User: The target is ribosome hibernation promoting factor from Pseudomonadota.

Target sequence: MRIEVHGHDIEVTAALRDYVETRFRRVQRYLEQSDDIRVQLKLDKPRHCAEATVTRHGRTLHVDAAADDMYAAIDLLTDKLERALVRAKEKEHDQARRTGGLARSGGFG

Starting nanobody: QVQLQESGGGLVQPGGSLRLSCAASGFTISNAAMSWVRQAPGEGREWVSDILPYTGKTYYADSVKGRFTIARDNVKNTLYLLMDSLKSDDTAVYYCARNTGTRKNVENYEYWGQGTQVTVSS

Folding the sequences together gives this model.
Amino acid sequence: MRIEVHGHDIEVTAALRDYVETRFRRVQRYLEQSDDIRVQLKLDKPRHCAEATVTRHGRTLHVDAAADDMYAAIDLLTDKLERALVRAKEKEHDQARRTGGLARSGGFG
Amino acid sequence: QVQLQESGGGLVQPGGSLRLSCAASGFTISNAAMSWVRQAPGEGREWVSDILPYTGKTYYADSVKGRFTIARDNVKNTLYLLMDSLKSDDTAVYYCARNTGTRKNVENYEYWGQGTQVTVSS
Repeated sequence: MRIEVHGHDIEVTAALRDYVETRFRRVQRYLEQSDDIRVQLKLDKPRHCAEATVTRHGRTLHVDAAADDMYAAIDLLTDKLERALVRAKEKEHDQARRTGGLARSGGFG
Repeated sequence: QVQLQESGGGLVQPGGSLRLSCAASGFTISNAAMSWVRQAPGEGREWVSDILPYTGKTYYADSVKGRFTIARDNVKNTLYLLMDSLKSDDTAVYYCARNTGTRKNVENYEYWGQGTQVTVSS
């Protein structure tokens, strides 16, 4: 997987980039090697906002979170991303069983 | 409601050591990124060190690497800066701060209390 971290009117420090990459290691097992992940960080005072878009075969899965600081927002974002990826995997599994091996993209659209 | 109180500064000779403390109330320090920032007379604020929530990963300014260690005690809800091999250039008021992820913008930090003075003088 490839992770790009971008800031909207904030500096993306080495600490922030490293924190995103470290926390996202937990979700790596639900990702494909070719997946692209774009993370956008912004400050909408007093909210620190983080969003992630996973692109797989031209389709996207999107999650977002906000908190009182950016590290907390990234933690919440990671939790939401994990839940969305798990649900996407389960949906593909259930559809494959019903359709004799053909599966939809799960939560990707 | 968030309060930070620095202590442990003082006068020390070059090559000496100090341990700064920052008592936190109103939040749990292990759930936040915490920073040390210093300000020498007539100069702007200089970032010194970070410790991240969850991982506890630490980062240091080049000027202090190998000499300073940031640490936290979750039971006492206290942040520390262990300073070794002090130089005259380390003379400053030291502040601890809750780092909201935008540490270059002072408006996004909580600096509370007076700071603690560190003076390194031969």

All structures and outcomes here come from computation, not from measurement.

With each chain numbered sequentially, what does Y59F do to the nanobody?

Advisor: Predicted affinity rises, making this variant the best design so far. In the binder's CDR2 loop, Tyr59 rests against target Ala15 and hydrogen bonds to Asp18. Phe59 gives up that bond but lies against Ala14, Ala15 and Asp18, suggesting that ring packing on this helix matters more than the hydroxyl. The gain comes despite a lost salt bridge between binder Arg98 and target Asp69.

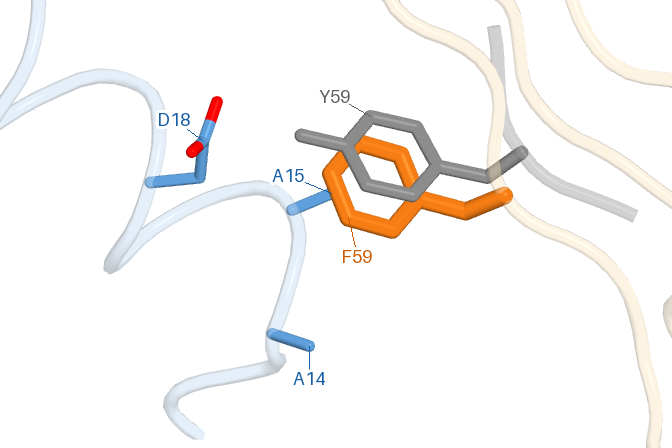
Y59F is shown with the old side chain in gray, the new one in orange, and target Ala14, Ala15 and Asp18 in blue. Here and below, any dashes link polar atoms that lie close in one sampled model; the text follows the consensus of the predictions, so the two can differ.

User: With Phe59 in place, what about T100G?

Advisor: Predicted affinity falls sharply. Thr100 in CDR3 sits against target Asp69 and forms a backbone hydrogen bond with target Met70. No reliable binding arrangement emerges with glycine, which removes the side chain and may leave the loop too flexible to hold that bond.

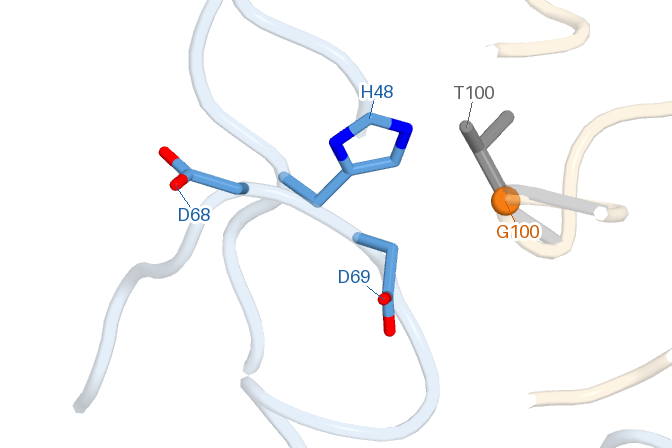
T100G is shown beside target His48, Asp68 and Asp69.

User: How does Y54S fare?

Advisor: It is predicted to be neutral, so Tyr54 stays. This CDR2 tyrosine only grazes target Tyr19, Arg23 and Asp75. Serine still brushes the first two, while binder Lys104 gains contact with target Glu11. The large ring appears to contribute little.

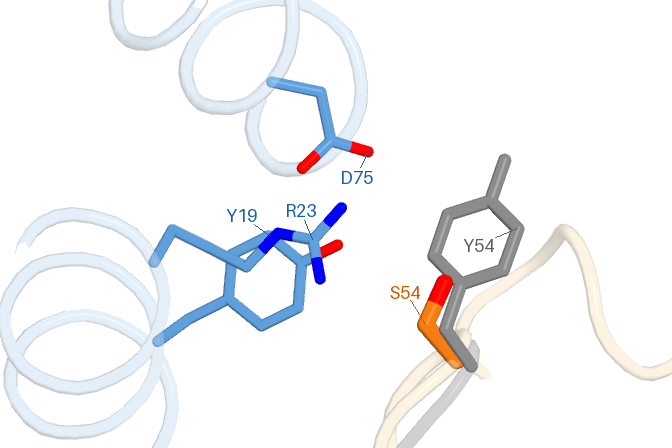
Y54S appears with target Tyr19, Arg23 and Asp75.

User: What happens with D50I+P53L+G101L?

Advisor: The combination is predicted to be strongly deleterious. Beforehand, binder Pro53 nestles against target Tyr19 and Tyr71, Asp50 skims target Ala15, and Gly101 lies near target Leu16, Met70 and Tyr71. The variant cannot be placed with confidence. Losing the proline's fit or crowding the glycine's site could be responsible, but the effects are not separated.

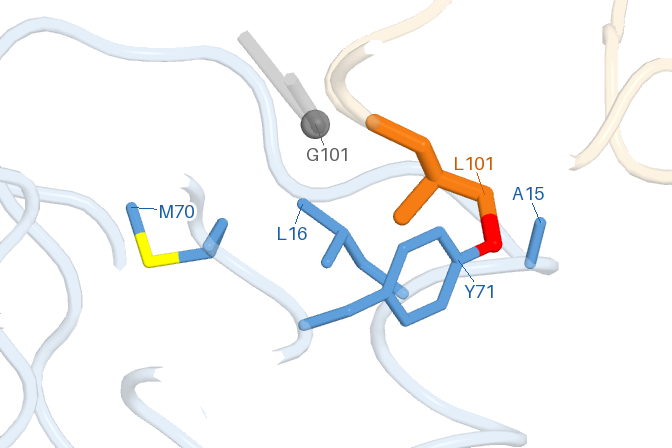
G101L is drawn among target Ala15, Leu16, Met70 and Tyr71.

User: And N99W?

Advisor: There is a large fall in predicted affinity. Asn99 in CDR3 makes only glancing contact with target Tyr71, and tryptophan yields no dependable complex. The bulky ring may not fit at the base of the loop, though the old contact alone does not explain the loss.

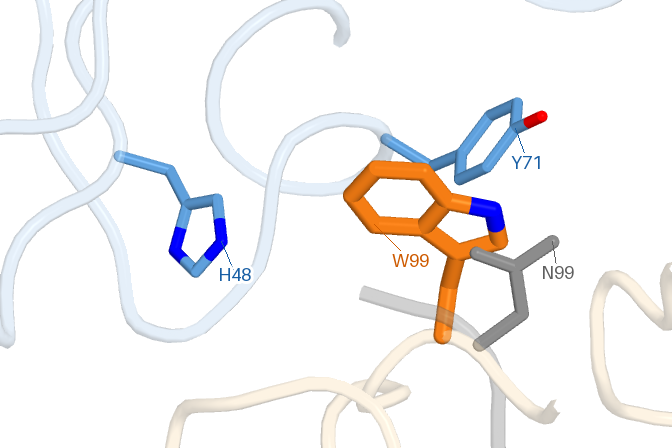
N99W is shown near target His48 and Tyr71.

User: What does Y54F+F59H+K104Q do?

Advisor: Predicted affinity falls steeply. Binder Tyr54 touches the target only lightly, as does Lys104 near target Asp9 and Glu11, whereas Phe59 covers target Ala14, Ala15 and Asp18. A more polar histidine on that patch is a plausible cause, but the replacements come together and their new contacts are uncertain.

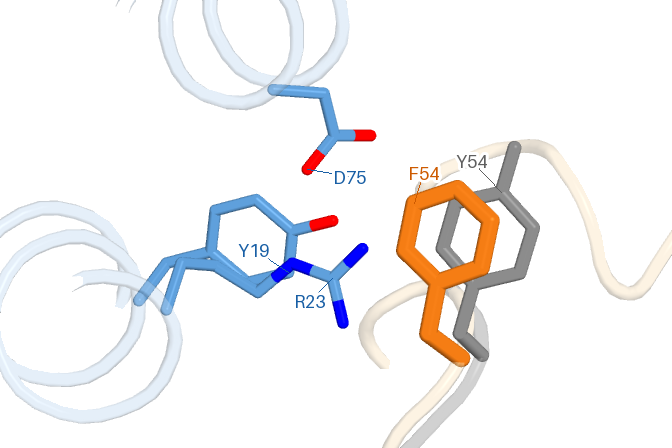
Y54F is shown with target Tyr19, Arg23 and Asp75, the variant overlaid on the earlier design's pose.

User: How about G101W?

Advisor: This replacement is predicted to be highly deleterious. Gly101 in CDR3 approaches target Leu16, Met70 and Tyr71 with no side chain to accommodate. Tryptophan gives no trustworthy placement, probably because the loop runs too close to the target to leave room for it.

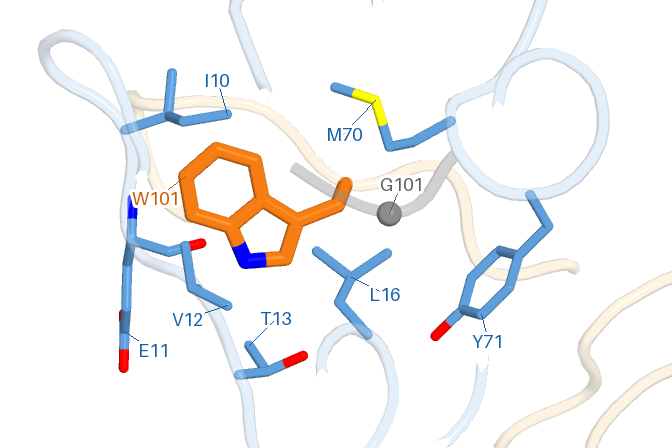
G101W appears with nearby target residues, including Ile10, Leu16, Met70 and Tyr71.

User: What is the result of N99E?

Advisor: Predicted affinity falls far below that of the best design so far. Binder Asn99 just brushes target Tyr71, and glutamate's contacts cannot be established. Since both an aromatic and an acidic replacement do badly, asparagine may help shape CDR3.

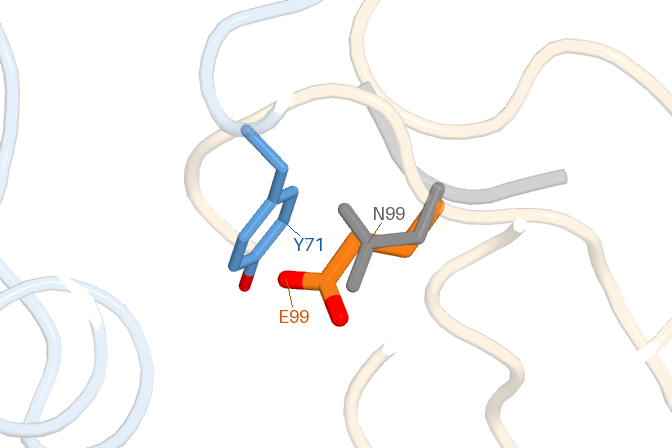
N99E is drawn beside target Tyr71.

User: And F59V?

Advisor: It is predicted to be severely deleterious. Binder Phe59 spans target Ala14, Ala15 and Asp18, while valine leaves the complex poorly defined. Hydrophobicity alone seems insufficient here: a short, branched side chain probably cannot cover the helix as the ring does.

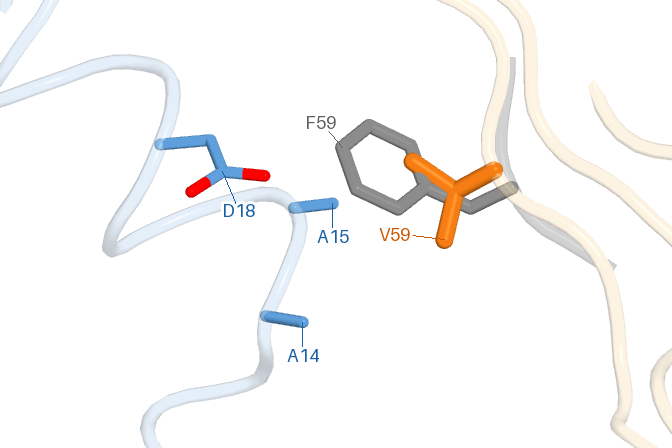
F59V is shown against target Ala14, Ala15 and Asp18.

User: What comes of Y54N?

Advisor: Predicted affinity is about unchanged, and the replacement is not kept. Binder Asn54 turns tyrosine's faint contacts into hydrogen bonds with target Tyr19 and Asp75. Such bonds may only repay the cost of taking polar groups away from water.

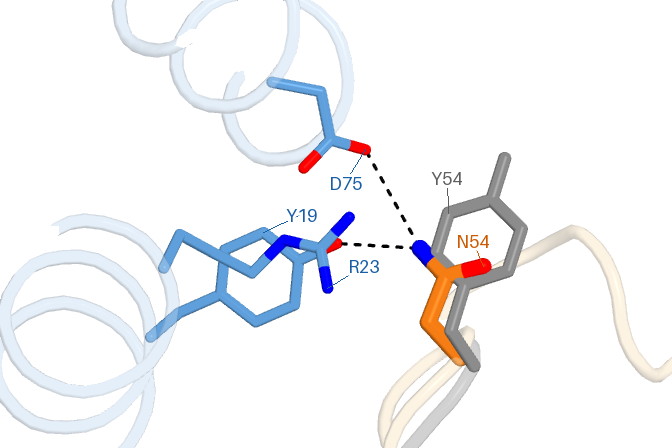
Y54N appears beside target Tyr19, Arg23 and Asp75.

User: How does K104F compare?

Advisor: The effect is predicted to be neutral, so Lys104 remains. This CDR3 lysine skims target Asp9 and Glu11, and phenylalanine settles against Glu11. A ring on an acidic surface probably buries too little nonpolar area to help.

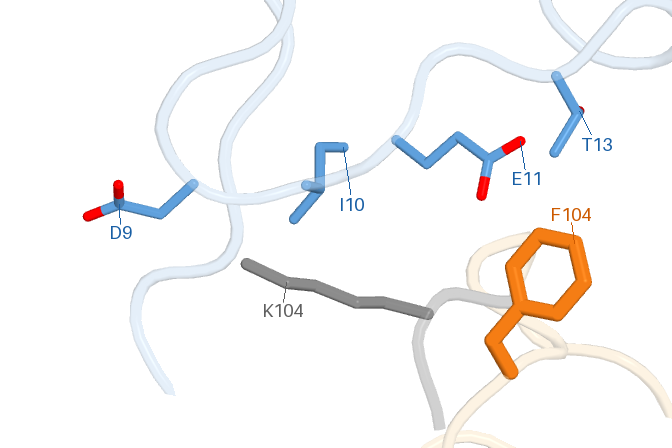
K104F is shown with target Asp9, Ile10, Glu11 and Thr13.

User: What about L52N+G101L+R103D?

Advisor: Predicted affinity falls a long way. Binder Leu52 fits against target Ala15, Tyr19 and Tyr71, Gly101 lies close to the target, and Arg103 has no consistent partner. The variant has no credible docking arrangement. A polar residue in the leucine's hydrophobic site and bulk at position 101 are both suspects, though neither is isolated.

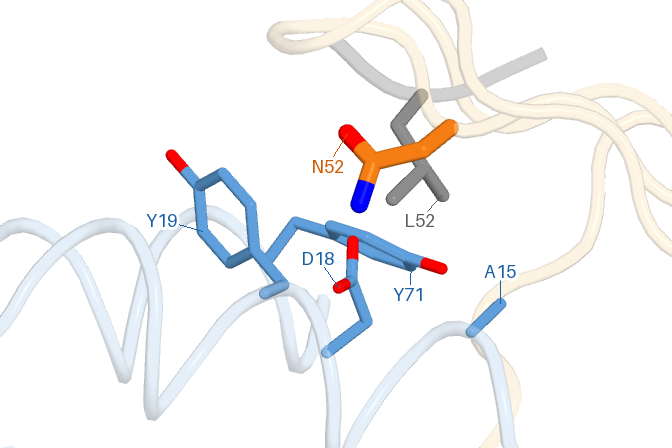
L52N is drawn among target Ala15, Asp18, Tyr19 and Tyr71.

User: What does N99P+T100E+E110L give?

Advisor: This CDR3 variant is predicted to be deleterious. Glu100 keeps the backbone bond to target Met70 and trades threonine's contact with Asp69 for packing and a hydrogen bond with target His48. Binder Leu110 reaches Asp69, where Glu110 had no regular contact, and Pro99 grazes Asp69 as well as target Tyr71. These contacts do not explain the loss; an altered loop shape might.

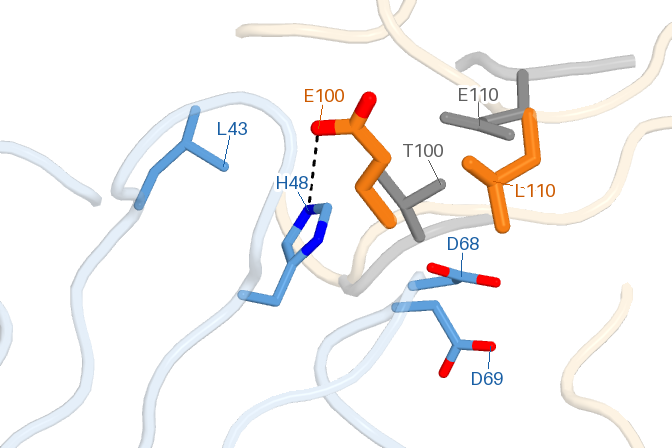
T100E+E110L is shown with target Leu43, His48, Asp68 and Asp69.

User: And T100A?

Advisor: Predicted affinity falls, though less than with glycine. Binder Ala100 preserves the backbone bond to target Met70 but loses the packing against Asp69. Threonine's side chain therefore seems to add something beyond what the backbone supplies.

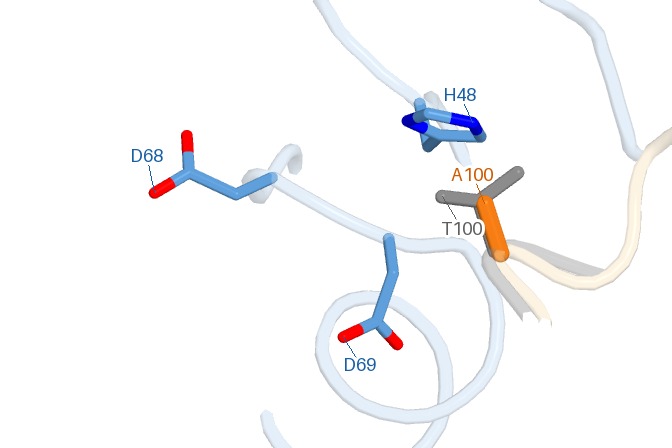
T100A appears near target His48, Asp68 and Asp69.

User: What happens with G101E?

Advisor: It is predicted to be strongly deleterious. Binder Gly101 lightly meets target Leu16, Met70 and Tyr71, and glutamate produces no reliable fit. Burying a charge there would be costly, but the similar result with tryptophan points to size as the shared problem.

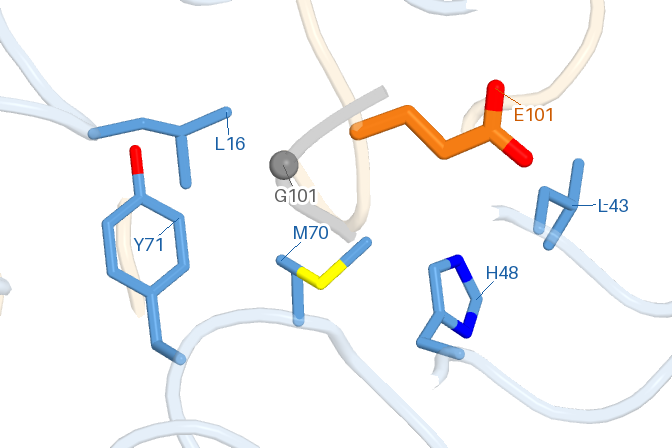
G101E is drawn with target Leu16, Leu43, His48, Met70 and Tyr71.

User: How does Y54H+T102V+N108L fare?

Advisor: Predicted affinity rises, and this becomes the best design so far. In CDR3, Leu108 meets target Leu43, whereas Asn108 had no stable partner. Binder His54 keeps tyrosine's light contacts. Val102 only brushes target His48, where threonine pressed against Ile10, His48 and Met70. The new hydrophobic pairing of leucines is a plausible source of the gain, but no single replacement can take the credit.

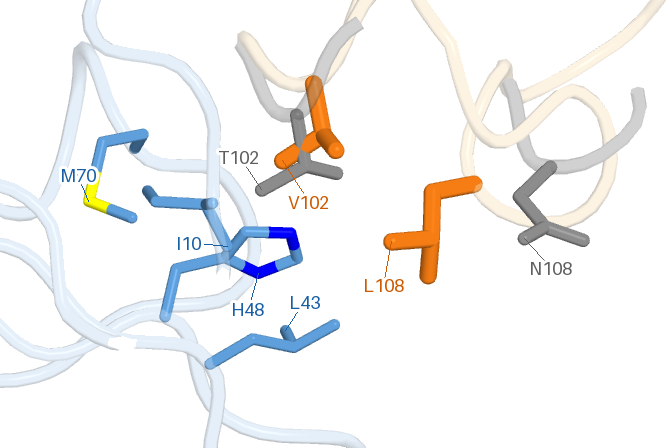
T102V+N108L is shown beside target Ile10, Leu43, His48 and Met70.

User: With those three carried forward, what about Y109W?

Advisor: It is predicted to be beneficial and joins the best design so far. Neither tyrosine nor tryptophan at this CDR3 position contacts the target consistently, so the contacts offer no explanation. The larger ring might support the loop from within the nanobody.

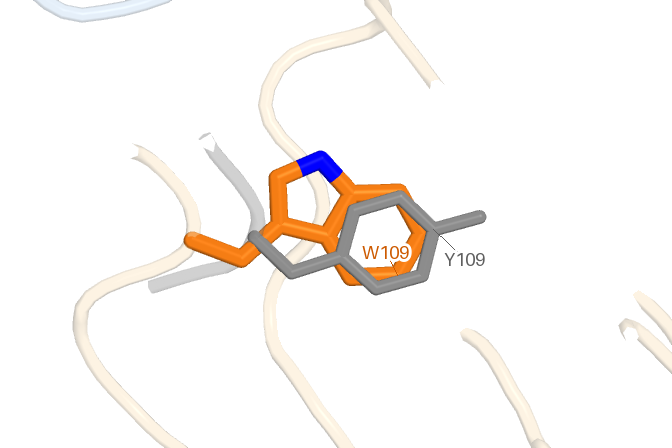
Y109W is shown with no target residue near enough to draw.

User: What does H54Y+F59Y+N105K do?

Advisor: Predicted affinity falls, so the variant is set aside. Binder Asn105 rests against target Leu43, whereas Lys105 brings a positive charge close to target Lys45, probably causing repulsion. Binder Tyr59 regains its hydrogen bond to target Asp18, but tyrosine was already less favorable than phenylalanine when compared alone. Position 54 keeps its faint contacts, and binder Lys104 gains packing against target Glu11. The replacements at 59 and 105 could both contribute.

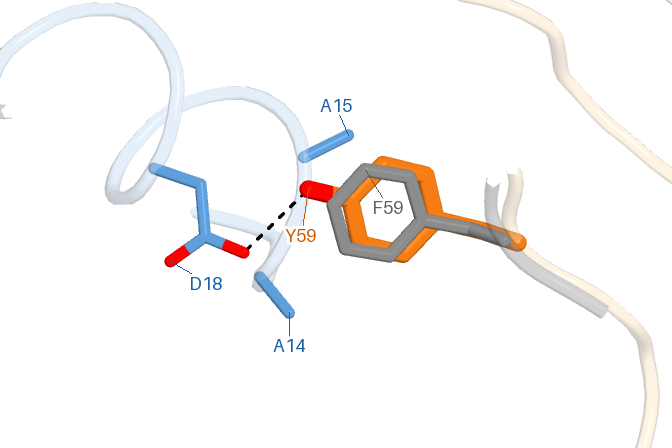
F59Y appears against target Ala14, Ala15 and Asp18.

User: Which design ranks highest overall?

Advisor: The one carrying Y54H+F59 from Y59F, together with T102V+N108L+Y109W. Its predicted affinity is far above that of the start, and its modelled interface is moderately confident.

Its sequence: QVQLQESGGGLVQPGGSLRLSCAASGFTISNAAMSWVRQAPGEGREWVSDILPHTGKTFYADSVKGRFTIARDNVKNTLYLLMDSLKSDDTAVYYCARNTGVRKNVELWEYWGQGTQVTVSS

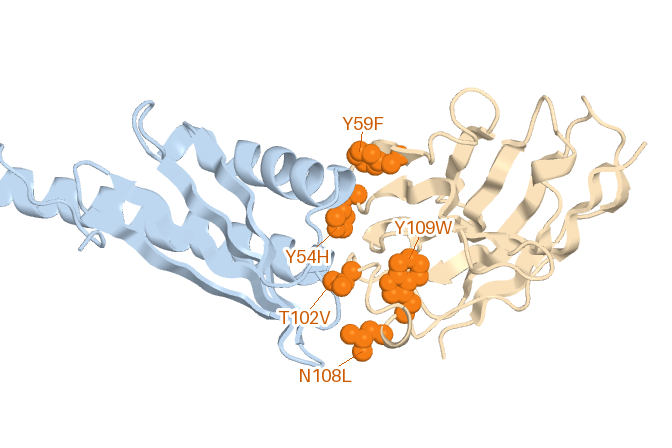
The whole complex shows the target in pale blue and the binder in pale orange, with side chains that differ from the start as orange spheres.

User: What does this target want from a binder?

Advisor: The predictions favor nonpolar packing against the target's helices. Binder Ala33, Leu52 and Pro53 gather around target Tyr71, with the latter two also meeting Tyr19. Position 59 does best with phenylalanine over target Ala14, Ala15 and Asp18, while binder Lys57 forms a salt bridge to Asp18.

In CDR3, they favor asparagine at 99, glycine at 101, and threonine at 100, which contacts target His48 and Asp69 and bonds to the Met70 backbone. In the top design, binder Val102 lies against target Ile10, Arg103 against target Thr13, and Asn105 and Leu108 against target Leu43, although Val102 and Leu108 are supported only as a group with His54. Tryptophan is preferred at 109 despite lacking a steady contact.

Binder positions 54 and 104 tolerate change, but extra contacts there bring no predicted gain alone. The predictions argue against adding a side chain at 101, shrinking 59 or 100, and putting bulk or negative charge at 99. More tentatively, they discourage disturbing Leu52 and Pro53 or placing a positive charge near target Lys45.